Binder mutations against a Trebonia pyridoxamine 5'-phosphate oxidase family protein

The surface covered by the binder combined beta strands, parts of two helices and the adjoining loops of a pyridoxamine 5'-phosphate oxidase family protein from Trebonia sp. Basic side chains lay there alongside aliphatic and aromatic ones. The binder was a helical miniprotein of 70 residues. All structures and binding effects described here were computed, not measured.

Target sequence: MALLDVARGDDRHTAERLTAEPVIWLGTVRPDGRPHHVPVWFAWHDPLVLIFSMPNTAKVRNMRVSPAVSLSLDSADGGRDIVLAEGRATLVTRADQHPHFLAAKFREKYAQSLDDTSFEQWRATFSQPLLIHVQRITAWTRTATGVAYRVVP

Starting binder: SKPKEFADFLLKEARKTGKSEKEVLEIVRDILHELADLVELNGKAAKFINDAQKENEKEIEKYEKREGLL

Predicted complex (target, then binder):
């Protein structure tokens, strides 16, 4: 079920970045086939990513016609610390379609990042949950002995 | 409201293309979709664009009722 083996130091590092990083870049495909790429807030629980979006956005329009998505964190360590992912997006229409733990994790991650609004008010505007089942992670990191390259599964 | 004024401005400008009313409404909706993604991480701007979208959806619904599409 999980893609990352956190007993491995490199996979643990990747999991830590996915947990801690505030922004991930989401790639989607427009109806005409052109790429679309935007930053989003997200919560990670292997192999799932949860995003809350405004419902009337280009990314939601794109996901209605093509569920294929990509994800990437900002590069770190001069480009030697990279996390890339591919997966499929689902537009969540019922609360039981995603783990409640992951929604709670999202709230915990971002509630202190809001200005002049409560999380409940923000969530009412960002009312379209997106659940991404990650199918592949490609990552590399600098280690004590070199660079660890990882493709999972 | 300011979001309504913005949506009305976009409609007025889109009408200058000479396209059909249906096409004009779709152009404005598409513009607002792209703007929503652009400003999404700014809560005040996101709310403003969301409110403008609601105004444009009202115009789309009026059009659809007039044309017998609802």
């Amino acid at each position: 079920m999980a893609l990352l083996d956190v007993a491995r130091g490199d996979d643990r590092h990747t999991a830590e970045r996915l947990t801690a990083e505030p922004v991930i870049w989401l790639g989607t495909v427009r109806p005409d086939g052109r790429p679309h790429h935007v930053p989003v807030w997200f919560a990670w629980h292997d192999p799932l990513v949860l995003i809350f979006s405004m419902p009337n956005t280009a990314k939601v329009r794109n996901m209605r016609v093509s569920p294929a998505v990509s994800l990437s964190l900002d590069s770190a360590d001069g480009g030697r610390d990279i996390v890339l992912a591919e997966g499929r997006a689902t537009l969540v229409t019922r609360a039981d379609q995603h783990p409640h733990f992951l929604a709670a994790k999202f709230r915990e991650k971002y509630a202190q990042s809001l200005d002049d609004t409560s999380f409940e008010q923000w969530r009412a505007t960002f009312s379209q949950p997106l659940l991404i089942h990650v199918q592949r992670i490609t990552a590399w990191t600098r280690t004590a002995t070199g660079v660890a390259y990882r493709v999972v599964p | 409201s300011k979001p309504k004024e913005f949506a009305d401005f976009l409609l007025k400008e889109a009408r200058k293309t000479g396209k059909s009313e249906k096409e004009v409404l779709e152009i404005v909706r598409d513009i607002l979709h792209e703007l929503a993604d652009l400003v999404e991480l700014n809560g005040k701007a996101a709310k403003f664009i969301n409110d403008a979208q609601k105004e444009n959806e009202k115009e789309i619904e009026k059009y659809e009722k007039r044309e017998g599409l609802l």

The starting binder met the target through its second and third helices and the loop between them. It served as the first working design, meaning the best so far, on which each mutant was built and against which it was compared. Mutations always refer to binder residues.

Mutant 1. E34→D/D37→M, both in helix 2, was predicted to destabilize the complex greatly. E34 had formed salt bridges with target R30 and R61, while D37 had paired with target K59 and hydrogen-bonded to the backbone of A58 and K59. Aspartate has less reach than glutamate, and methionine lacks a carboxylate, so either mutation could have undone this network. The mutant could not be placed reliably.

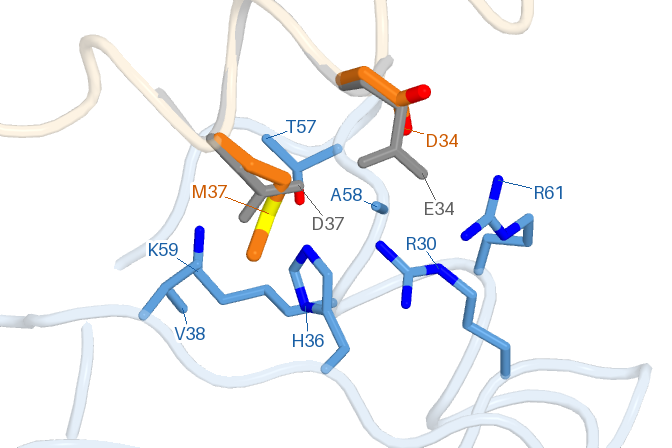
E34→D/D37→M laid onto the earlier design's pose, with old side chains gray, new ones orange and target residues, including R30, K59 and R61, blue. Throughout, dashed lines are the polar contacts of just the one model drawn; the description keeps to bonds found in a majority of the models.

Mutant 2. A large predicted destabilization followed D37→E/K44→V, and the binding geometry became uncertain. Glutamate kept the charge at 37 but may have been too long to fit against the target backbone. Valine in helix 3 could not replace the salt bridge from K44 to target D116, an equally possible cause.

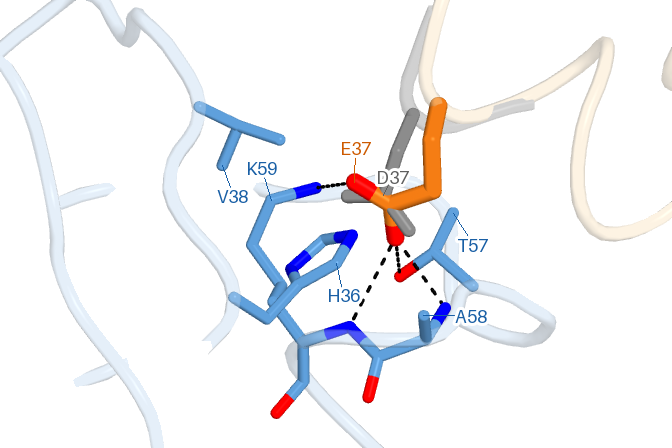
D37→E with target H36, V38, T57, A58 and K59.

Mutant 3. H33→S/K47→F was predicted to stabilize the complex greatly and became the working design. In helix 3, K47 had made no lasting contact, whereas phenylalanine lay against target T117, W122 and T125. Serine in helix 2 gave up histidine's contact with target N56 but kept T57 and the backbone hydrogen bond to A58. Binder N50 also gained target M54. Burial of the new ring was a plausible explanation, though neither mutation was tested alone.

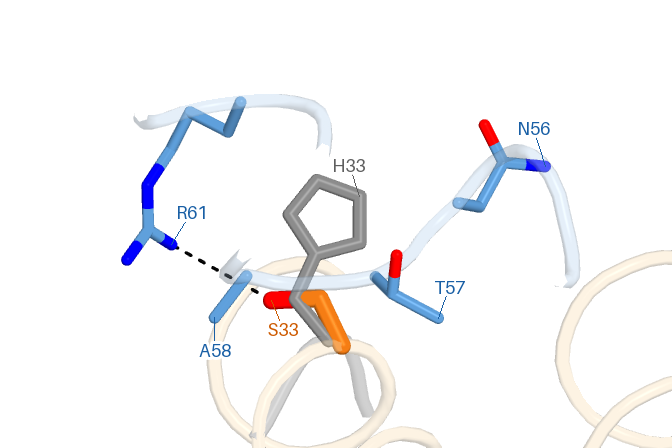
H33→S beside target N56, T57, A58 and R61.

Mutant 4. With K19→L/Y63→E, the prediction was a less stable complex. Neither position, one in a loop and the other in helix 3, engaged the target steadily before or after, so the contacts did not explain the result.

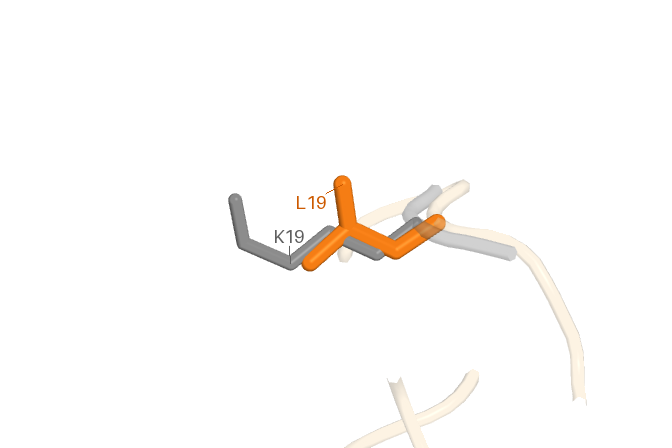
K19→L, with no target residue near enough to be drawn.

Mutant 5. R29→Q/G43→I was predicted to destabilize the complex severely. Neither R29 in helix 2 nor G43 in helix 3 had held a persistent target contact. The pair removed a charge and added branched bulk, but without a dependable model of the bound mutant, the cause stayed open.

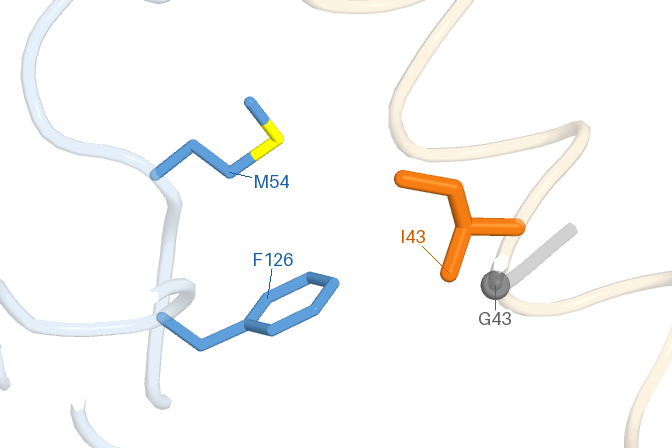
G43→I with target M54 and F126.

Mutant 6. For E34→D/E40→R/F47→Y, the predicted destabilization was large and no trustworthy pose emerged. E40 in helix 2 had hydrogen-bonded to target S53 and the M54 backbone, rested against M54 and F126, and formed a salt bridge with K59. Arginine would probably be repelled by that lysine. The shorter acid at 34 and the added hydroxyl at 47 could not be judged separately.

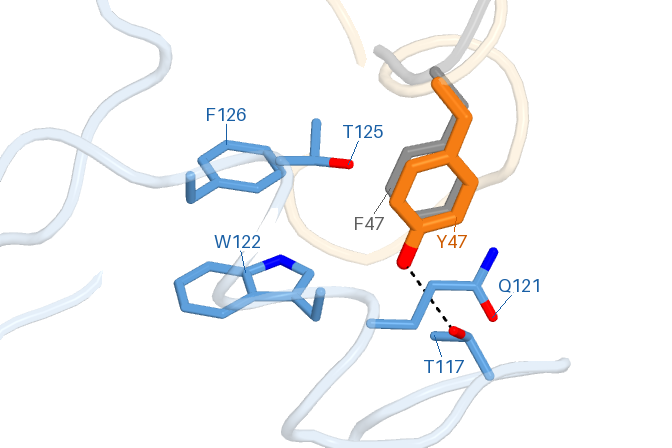
F47→Y with target T117, Q121, W122, T125 and F126.

Mutant 7. R29→Q/S33→V/N56→L was predicted to stabilize the complex, and all three mutations were carried forward. Valine lost serine's backbone hydrogen bond but extended its packing from target T57 to A58 and R61. Q29 only grazed R61, and binder position 56 in helix 3 stayed clear of the target. Binder D30 replaced E34 as the salt-bridge partner of R61, while D37 lost some packing on target V38 and K59. Valine's nonpolar surface and the removal of a positive charge near R61 may both have helped.

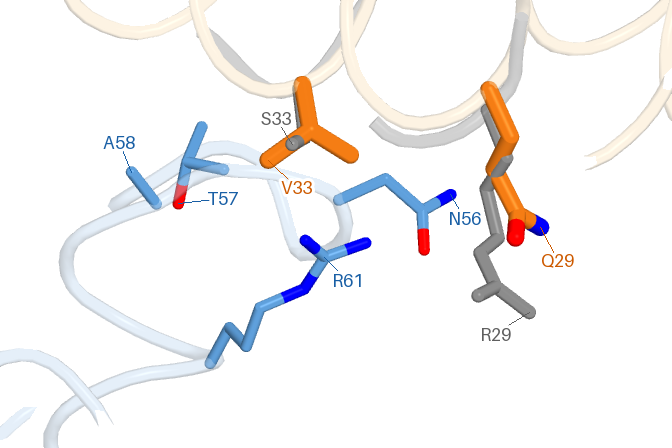
S33→V and R29→Q near target N56, T57, A58 and R61.

Mutant 8. Computation indicated that D37→S/E40→L would destabilize the complex sharply. Of aspartate's contacts, serine retained only the hydrogen bond to the target A58 backbone. Leucine lost glutamate's polar bonds and merely brushed target V38, P39 and F126. Target K59 was left without either acidic partner, a likely source of the loss.

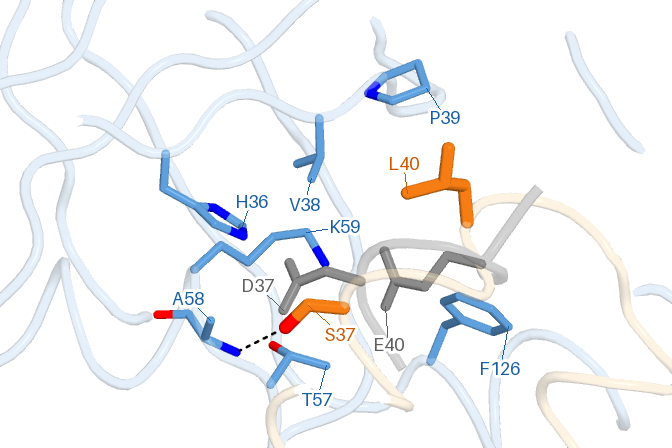
D37→S and E40→L with target H36, V38, P39, A58, K59 and F126.

Mutant 9. E34→L/L41→R was strongly destabilizing in the prediction. Leucine at 34 could not keep the salt bridge to target R30. L41, in the loop between helices 2 and 3, had nestled against target V23, P39, V40 and W41, whereas arginine reached only P39, suggesting that a charged group suited this nonpolar patch poorly. Binder V33 and D37 also lost some packing.

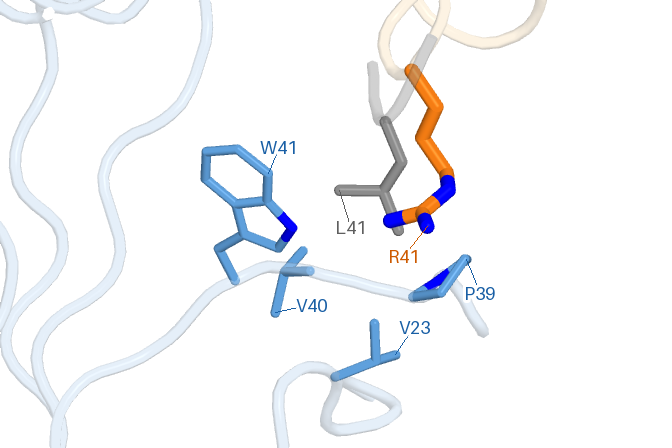
L41→R with target V23, P39, V40 and W41.

Mutant 10. The complex was predicted to be much less stable with E34→Y/N50→M. Tyrosine gave up the salt bridge to target R30 and found no steady replacement. In helix 3, methionine kept asparagine's contact with target T125 but lost M54. Either loss could have mattered, and the larger, more hydrophobic side chains brought no new contacts of their own.

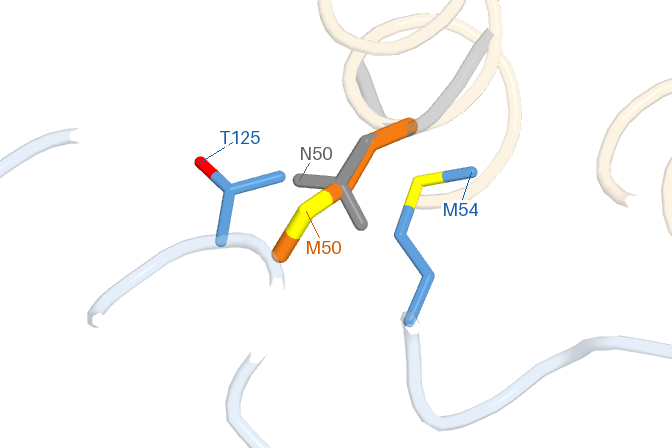
N50→M beside target M54 and T125.

Mutant 11. E40→A/L41→I was predicted to destabilize the complex greatly. Alanine, too short and nonpolar to reproduce glutamate's bonds, only skimmed target P39, K59 and F126. Isoleucine held target V40 and W41 but lost V23 and P39, perhaps because it branches nearer the backbone than leucine. Added contacts from binder V33, A36 and D37 evidently did not compensate.

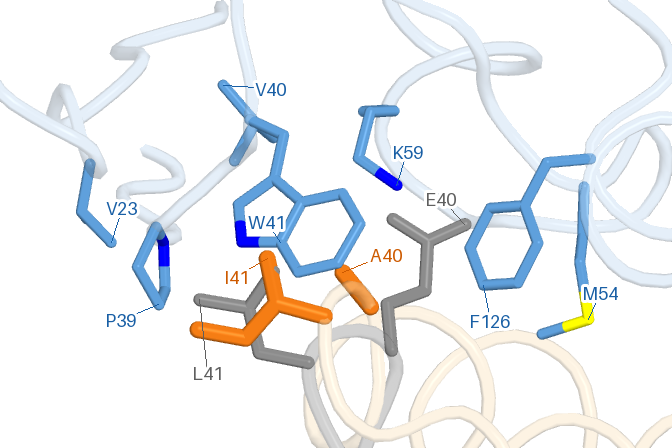
E40→A and L41→I with target V23, P39, V40, W41, K59 and F126.

Mutant 12. E40→V/L41→A also gave a predicted destabilization, though a less severe one. Valine abandoned glutamate's partners, settled on target P39, V40 and W41, and hydrogen-bonded through its backbone to W122. Alanine touched only W41. Valine thus took over part of leucine's former patch, which may have softened the loss, as may a new hydrogen bond from binder D37 to target H36.

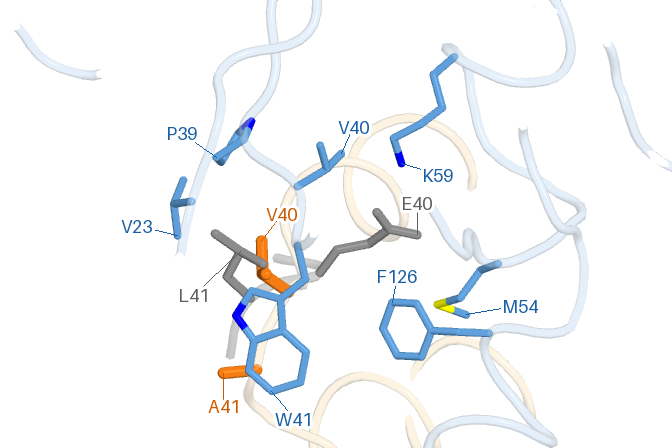
E40→V and L41→A with target V23, P39, V40, W41, M54 and K59.

Mutant 13. G43→I/F47→Y was predicted to stabilize the complex and became the working design. Where glycine had offered no side chain, isoleucine packed against target L114, T117 and W122. Tyrosine kept the ring's earlier contacts, added target Q121, and hydrogen-bonded to T117 and the W122 backbone. Both mutations had appeared in mutants with large predicted losses, 5 and 6, so their effect seemed to depend on the surrounding sequence. Even the R29→Q/G43→I pair of mutant 5 was now accommodated.

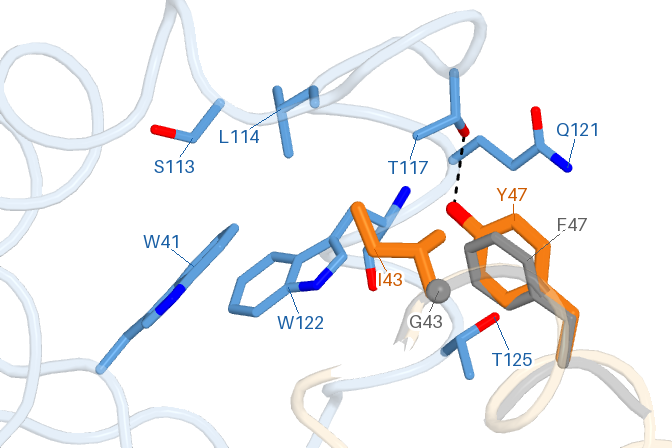
G43→I and F47→Y with target L114, T117, Q121, W122 and T125.

Mutant 14. A large destabilization was predicted for E40→K/Q53→E. Lysine lost glutamate's entire network and touched only target P39, consistent with repulsion from K59. In helix 3, glutamate at 53 still lay against target N56 but lacked the amide with which glutamine had hydrogen-bonded to its backbone. Binder I43 also lost target L114.

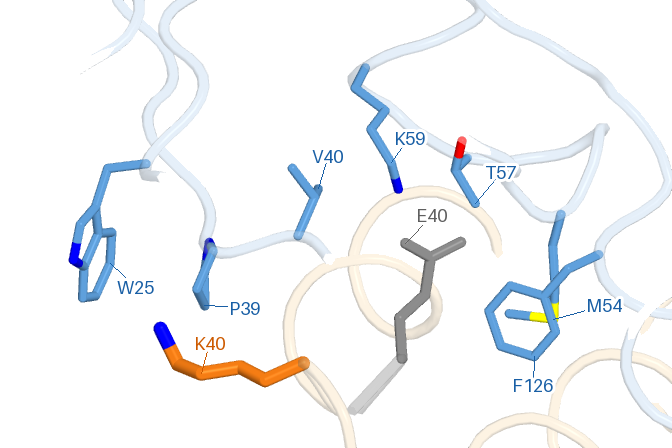
E40→K with target P39, V40, M54, K59 and F126.

Mutant 15. E40→W/I43→H was predicted to destabilize the complex. Tryptophan left the polar site for target V23, P39, V40 and W41, apparently displacing binder L41 from most of that patch. Histidine traded target L114 and T117 for W41 and F126 and hydrogen-bonded to W122, while binder K44 paired with target D116. These gains seemingly fell short of replacing glutamate's bonds and the earlier packing.

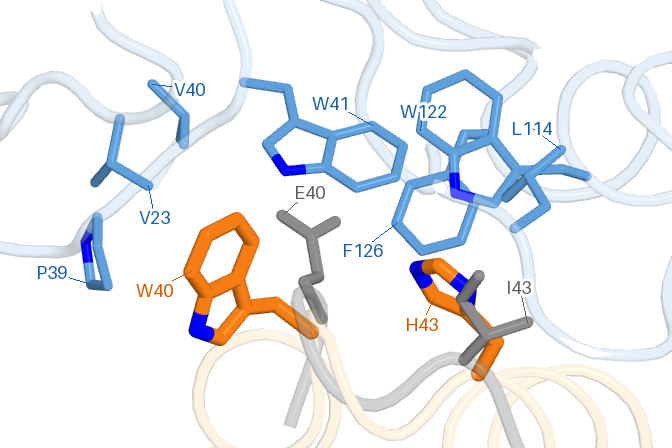
E40→W and I43→H with target V23, P39, W41, L114, W122 and F126.

Mutant 16. With V33→S/D37→W/I43→F, the predicted stability of the complex fell steeply. Serine exchanged valine's packing for a hydrogen bond to the target N56 backbone. Tryptophan lay on target H36 and V38 without aspartate's bonds to A58 and K59. Phenylalanine packed on target W41, L114, W122 and F126, yet binder E34 lost target R30 and binder E40 lost M54. The bulky rings may have pushed helix 2 out of position.

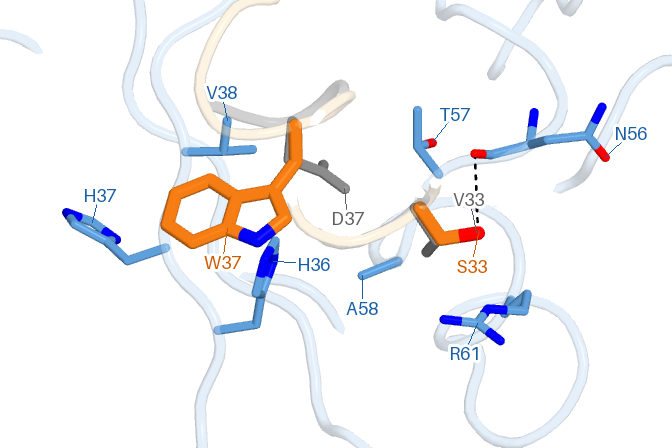
D37→W and V33→S with target H36, V38, N56, T57, A58 and R61.

Mutant 17. L41→A/I43→L/Y47→F was predicted to destabilize the complex. Alanine lost hold of the patch around target P39, and leucine at 43 kept only L114. Phenylalanine still touched target T117 and T125 but lacked tyrosine's hydrogen bonds. Neither 43 nor 47 now reached target W122. Contacts thinned at all three positions, so none could take the blame alone.

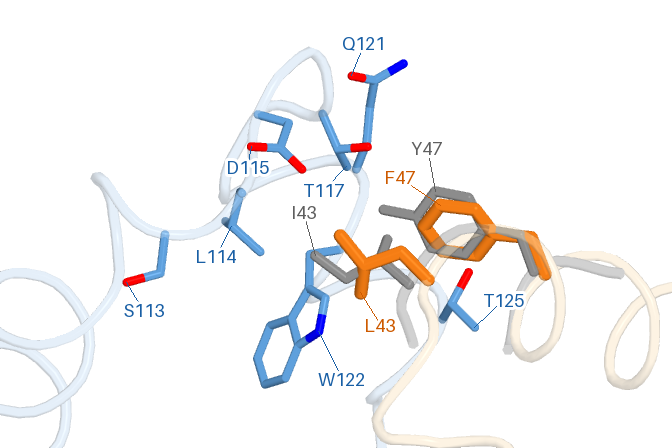
I43→L and Y47→F with target L114, T117, Q121, W122 and T125.

The best design overall was mutant 13, which differed from the start by R29→Q/H33→V/G43→I/K47→Y/N56→L. It was predicted to form a much more stable complex than the starting binder, and its interface was modelled with confidence.

Final binder: SKPKEFADFLLKEARKTGKSEKEVLEIVQDILVELADLVELNIKAAYFINDAQKELEKEIEKYEKREGLL

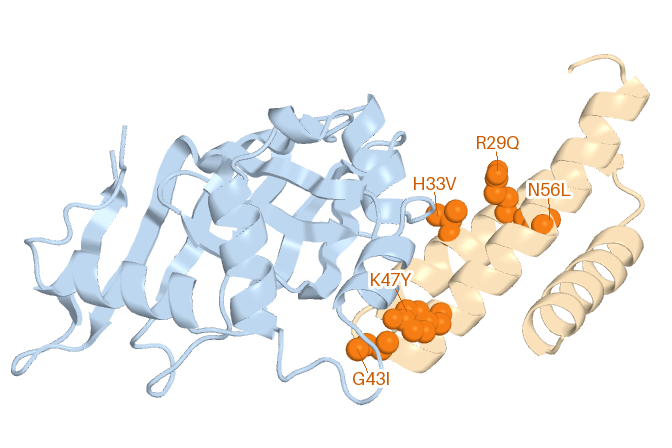
The whole final complex, with the target pale blue, the binder pale orange and side chains that differ from the start as orange spheres.

The predictions favored an acidic face on binder helix 2: D37 and E40 around target K59 and the nearby backbone, E34 toward target R30, and D30 toward target R61. Every mutant that altered 34, 37 or 40 was predicted to destabilize the complex, although each carried other mutations too. Beside these acids, the favored residues were a compact valine at 33 against target T57 and A58, and leucine at 41 on the nonpolar patch of target V23, P39, V40 and W41.

On helix 3, the predictions favored isoleucine at 43 against target L114 and W122, together with an aromatic ring at 47, preferably tyrosine hydrogen-bonded to target T117. Binder A46 and N50 covered target M54, F126 and T125, and binder Q53 bonded to the target N56 backbone. The choices to avoid, on this computed evidence, were a positive charge at 40 or 41, a shortened or differently branched side chain at 41, and trading any of the acids at 34, 37 and 40 for hydrophobic bulk.